# Side-chain replacements in a minibinder against a DUF4377 protein

An exposed β-strand poses two chemical problems for a binder: its backbone needs hydrogen-bond partners in the right register, and its side chains need compatible neighbors. The site on this target, a DUF4377 domain-containing protein from Bacteroidota, mixes lysines with tyrosine and leucine side chains, so it presents both charge and nonpolar surface. A 64-residue minibinder meets it with a strand, two helices and the loop between those helices.

Target sequence: MKNVLFLIIFFLITNFSAQKPVLHDLKDPKMHAGCYIHGKNNPVANLSEDEGALFNLNGKDEIFPSIKGTKEYPEAFGNKTYKIYIRETKSVKDGESCIENKVYSIKIIYKKKAYLYSKKGMCGC

Starting binder: MEFIFEVDKGTIYVTIDGVRRLFAALSLEELEEYEAFAEEFGHPSKRVEKEHRRLLAEKRRAAA

Structure prediction before any mutation:
């Protein structure tokens, strides 16, 4: 009886914890031609390679300037608080259209922690 | 089902439907569910991919 109770408590403790992701849906996703990373109700990102990228980290839409990427994540954006690393892992052209369906690996560095996402997206005209 | 990962001080955590857990604490069945997700969405990093393969092998061996 005691051992079963300990196992139940241990199982509950190991399953307890909800953590909000750093990466949130954009509040005001701009509807422009370009590349987007899909979210739940809105895109999580609007990637504008020449000017930086729009992300919502911690509840506010913000443009993050381009920074130097890495071998694993060729595209990167950031400021003093966040570093955002993007890798396109899959790209499939949508038939005859200018739309490309994408899969992205996303690494966000915040307060010495890495938050890692796999998400679909698209690029279009 | 979505899998969101966090790496903190060398420890990998995964959030599944809002519940944060140690990646190493997932059952064999849960690691196989992640494998199916990763076939469609890819792994979010090479580190997560390597650790998934290690954990899957370890849990299969322990179940044998």

All structures and effects on binding described here come from computational prediction, not from experiment. Each variant is made from, and compared with, the best design so far. Replacements are always in the binder, and target residues are labeled as such.

## The binder's strands

The first variant, E2Y, replaces a glutamate in the loop before the first strand, where it forms a salt bridge with target K119. The result is a large predicted loss. Y2 makes no lasting contact with the target, which suggests that a neutral ring cannot stand in for the charge pair.

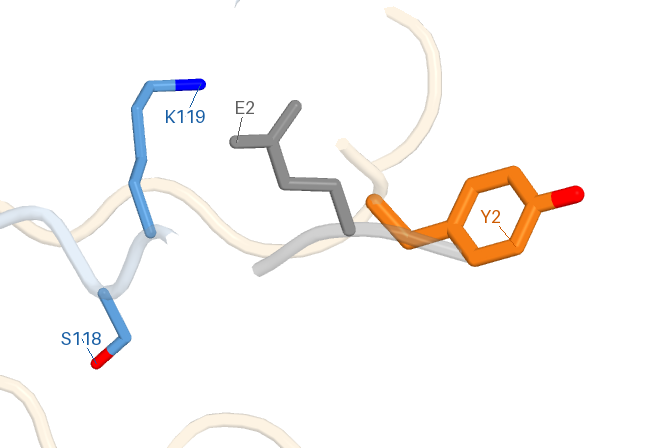
E2Y near target S118 and K119, with the old side chain in gray, the new one in orange and target residues in blue. Only one of the repeated predictions is pictured each time, with dashes for its possible hydrogen bonds; the text follows the consensus of the predictions, so the two can differ.

F5W enlarges a first-strand residue that pairs its backbone with target L116 and rests against that leucine's side chain. Predicted affinity falls sharply. The variant yields no reliable bound structure, so poor accommodation of the larger indole is only a possible cause.

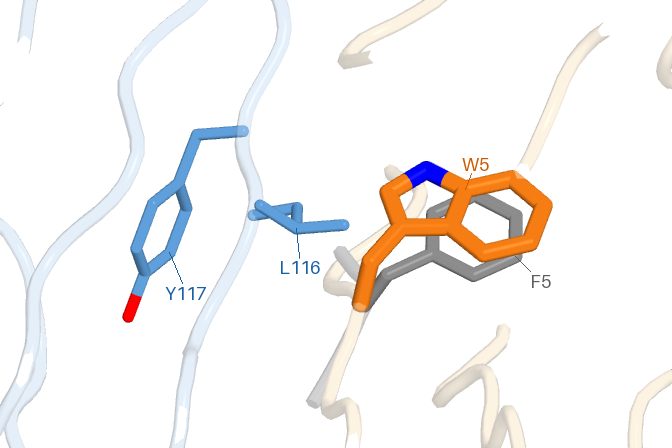
F5W with target L116 and Y117.

In the third strand, R20V replaces an arginine that lies against target Q19. This variant scores below the starting design. V20 has no consistent target contact, probably because it is too short to reach the loop carrying Q19.

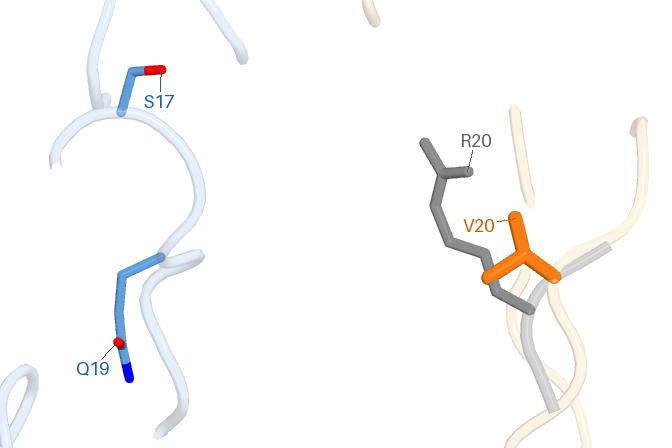
R20V with target S17 and Q19.

V7F alters a first-strand residue whose contact is a backbone hydrogen bond with target A114. The replacement is computed to be favorable, and the variant becomes the best design so far. F7 keeps the backbone pairing and lays its ring against target A114 and L116, plausibly covering nonpolar surface that valine leaves open.

Contacts also shift around the first helix, so the gain may not be purely local. Binder E39 and E40 acquire backbone hydrogen bonds to target K90, as does binder F41 to target T89. Binder G42, H43 and P44 lose their contacts with target S118, S105 and Y117, respectively.

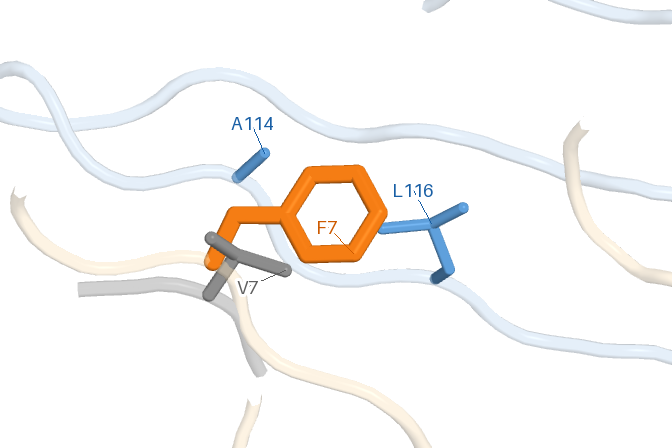
V7F with target A114 and L116.

## The helix-loop junction and the first strand

P44Q changes a loop proline that touches target L116 and makes backbone hydrogen bonds to target Y73, R87 and S105. Predicted affinity is essentially unchanged, and P44 stays. Q44 retains these contacts and adds a hydrogen bond to target S118. A new polar bond may merely repay the cost of displacing water.

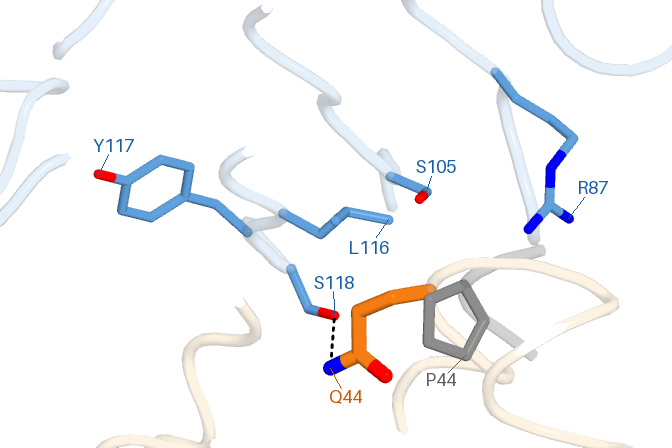
P44Q with target R87, S105, L116, Y117 and S118.

The next variant combines D8E and F41Y. Strand residue D8 lies against target K113 and forms a salt bridge with it. F41, in the first helix, touches target V103, S118 and K120 and has a backbone hydrogen bond to target T89. Together the replacements give a large predicted loss. Both new residues keep the old contacts, which leaves the loss unexplained, and it cannot be assigned to either one.

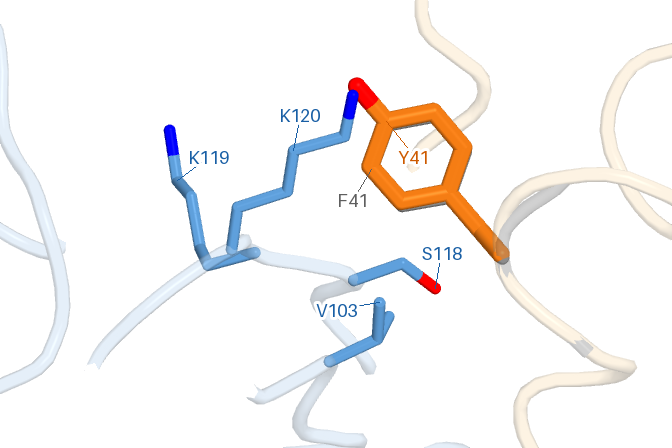
F41Y with target V103, S118, K119 and K120.

H43D introduces an acid at a loop position that makes a backbone hydrogen bond to target R87. The variant scores about level with the best design so far and is not carried forward. D43 makes the same bond, consistent with a contact that depends little on the side chain.

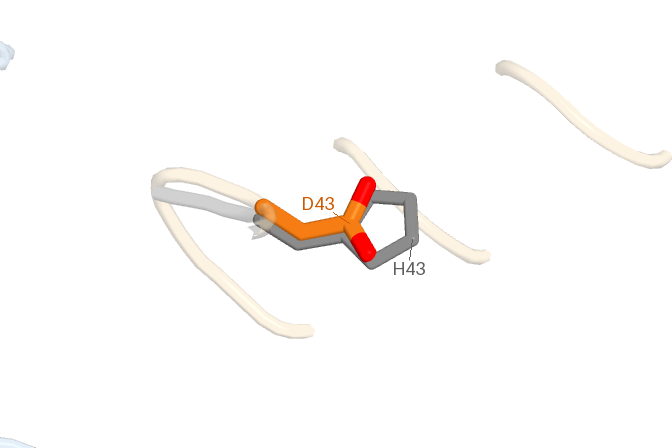
H43D, with no target residue near enough to be drawn.

## The strand pairing and its flanking contacts

F5L puts a smaller, aliphatic side chain in place of the ring that sits on target L116. It is computed to be strongly unfavorable. As with tryptophan, no dependable pose emerges. Hydrophobicity alone appears insufficient here, and the size and flat shape of phenylalanine may matter.

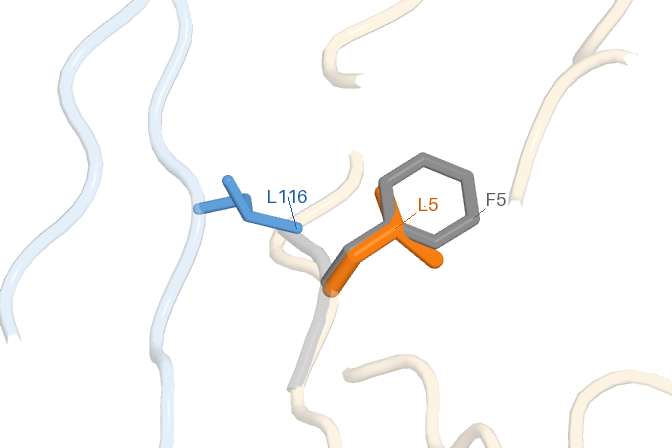
F5L with target L116.

D8I exchanges the aspartate paired with target K113 for a nonpolar residue. Predicted affinity falls steeply, and the binder cannot be placed on the target with confidence. Removal of the salt bridge is a likely contributor, although there is no trustworthy structure to confirm it.

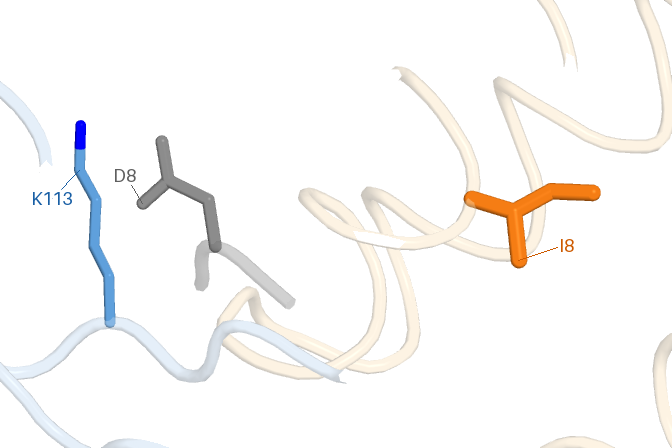
D8I with target K113, the variant being superimposed on the earlier design's pose.

E2D keeps the charge that pairs with target K119 but shortens the side chain by one methylene. The variant scores far below the best design so far. D2 only grazes the lysine. Taken with E2Y, this suggests that the position needs both a negative charge and the reach of glutamate.

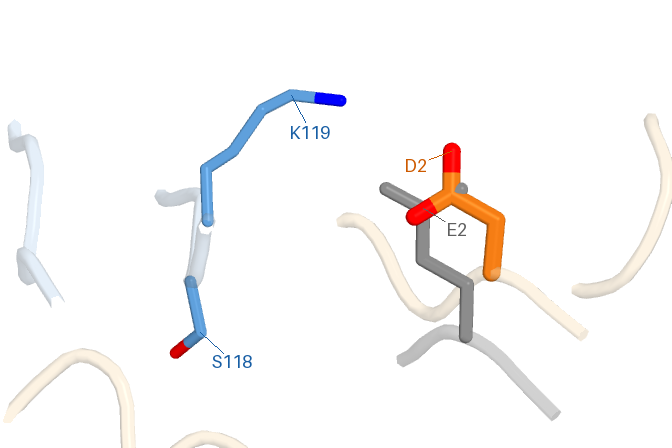
E2D with target S118 and K119.

F41W enlarges the helix residue that lies against target V103, S118 and K120. The outcome is a predicted loss. W41 keeps those contacts and the backbone bond to target T89, and it also reaches target K119, but binder F37 loses its contact with target S118. The bulkier ring may gain surface at its neighbor's expense.

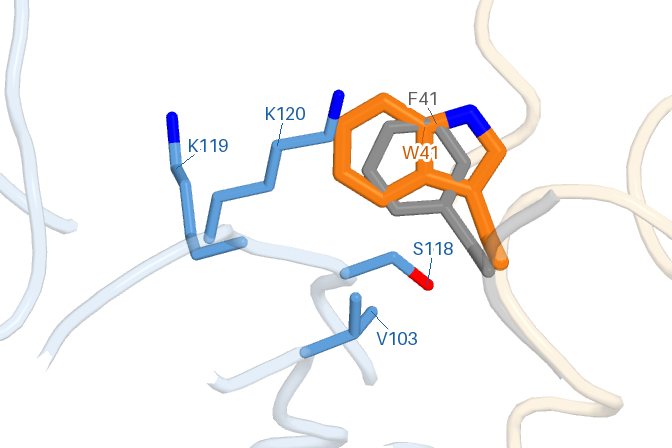
F41W with target V103, S118, K119 and K120.

F5W is tried again, now with F7 present, replacing the phenylalanine that pairs with and leans on target L116. Predicted affinity falls by a wide margin. Again the bound structure is uncertain, so the apparent intolerance of tryptophan holds in both backgrounds.

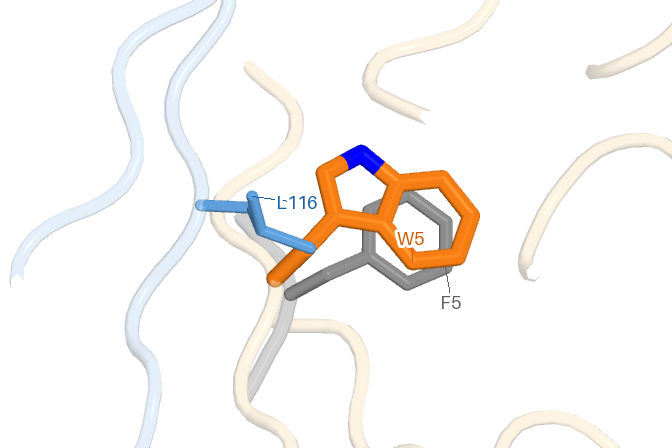
F5W with target L116, in the design carrying F7.

## The middle of the first strand and other positions

F7I and K46R are made together. F7 pairs its backbone with target A114 and touches both that alanine and target L116. K46, in the second helix, rests against target E72 and has a backbone hydrogen bond to it. The pair gives a predicted gain, and both replacements enter the best design so far.

I7 keeps the backbone pairing and the contact with target L116 but no longer rests against target A114, while R46 makes the same contacts as lysine. Binder G42, H43 and P44 recover their contacts with target S118, S105 and Y117. Binder F41 parts from target T89 and V103, and binder H43 from target R87. Isoleucine's preference for β-strands could help, but neither replacement can be credited separately.

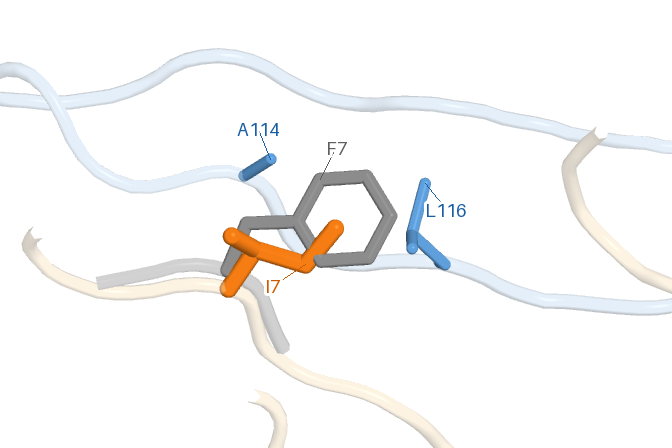
F7I with target A114 and L116.

E6D shortens a strand glutamate that lies against target Y115. The replacement is computed to be unfavorable. D6 still touches the tyrosine, but binder R46 now sits close to the like charge of target R87. That repulsion may contribute, as may aspartate's smaller nonpolar surface and poor strand propensity.

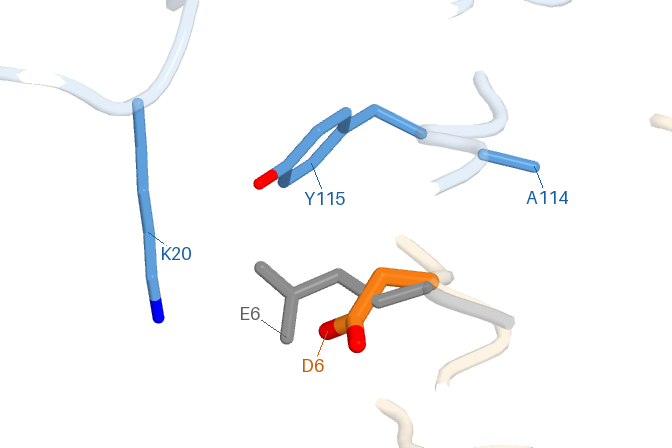
E6D with target K20, A114 and Y115.

E6L makes the same neighbor of target Y115 nonpolar. Predicted affinity rises, and this variant becomes the best design so far. L6 lies against both target Y115 and K113, probably benefiting from the aromatic ring and the lysine's hydrocarbon stem. Elsewhere, binder H43 regains its backbone bond to target R87, and binder P44 loses touch with target Y117.

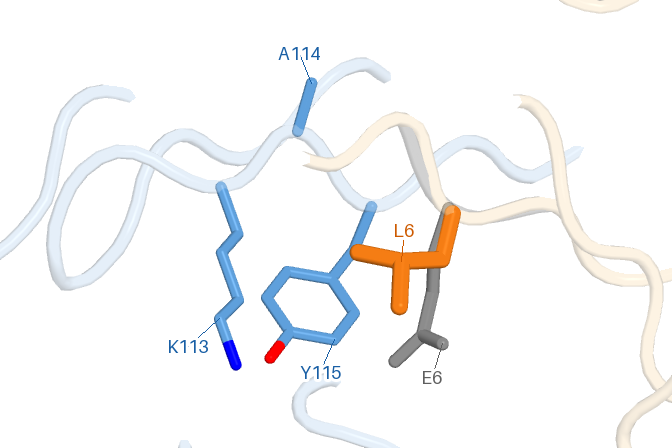
E6L with target K113, A114 and Y115, the old binder being superimposed on the new pose.

L6E and R21K together replace the leucine against target K113 and Y115 and a third-strand arginine that has no persistent target contact. The variant scores below the best design so far. E6 touches target Y115 and forms a salt bridge with target K113, while K21 has no stable contact either. Binder P44 regains target Y117, but binder F41 loses target S118 and binder H43 loses target R87. The result agrees with the preference for leucine seen in E6L, although a contribution from R21K cannot be excluded.

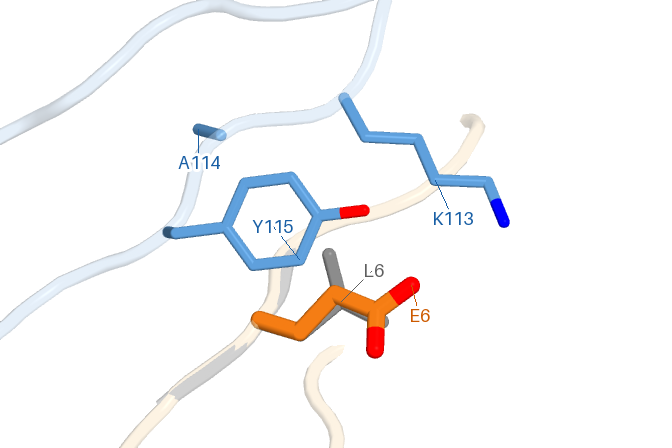
L6E with target K113, A114 and Y115.

## The resulting interface

The best design overall carries E6L, V7I (by way of F7) and K46R. Its predicted affinity is far above that of the starting design, and its interface is modeled with confidence.

Final binder: MEFIFLIDKGTIYVTIDGVRRLFAALSLEELEEYEAFAEEFGHPSRRVEKEHRRLLAEKRRAAA

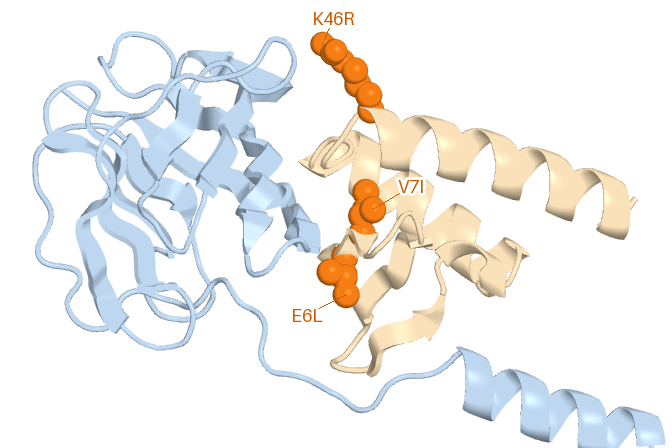
The final complex, with the target in pale blue, the binder in pale orange and side chains that differ from the start as orange spheres.

The predictions favor a binder strand that pairs with target A114 and L116 and has a nonpolar middle. Binder position 5 calls for phenylalanine over leucine or tryptophan, and position 6 for leucine over either acid, even when glutamate can form a salt bridge. Position 7 is best served by a hydrophobic side chain that reaches target L116: phenylalanine, or isoleucine as tested alongside R46. Acids flank this stretch, with E2 long enough to reach target K119 and D8 paired with target K113.

Beyond the strand, the favored design places binder F41 against target S118, K119 and K120, pairs binder E40 with target K120, and sets binder R46 against target E72. Binder loop positions 43 and 44 hydrogen-bond through the backbone and tolerate the replacements tried. The predictions argue against neutralizing or shortening binder E2, making position 8 nonpolar, combining D8E with F41Y, enlarging F41 to tryptophan and trimming R20 to valine.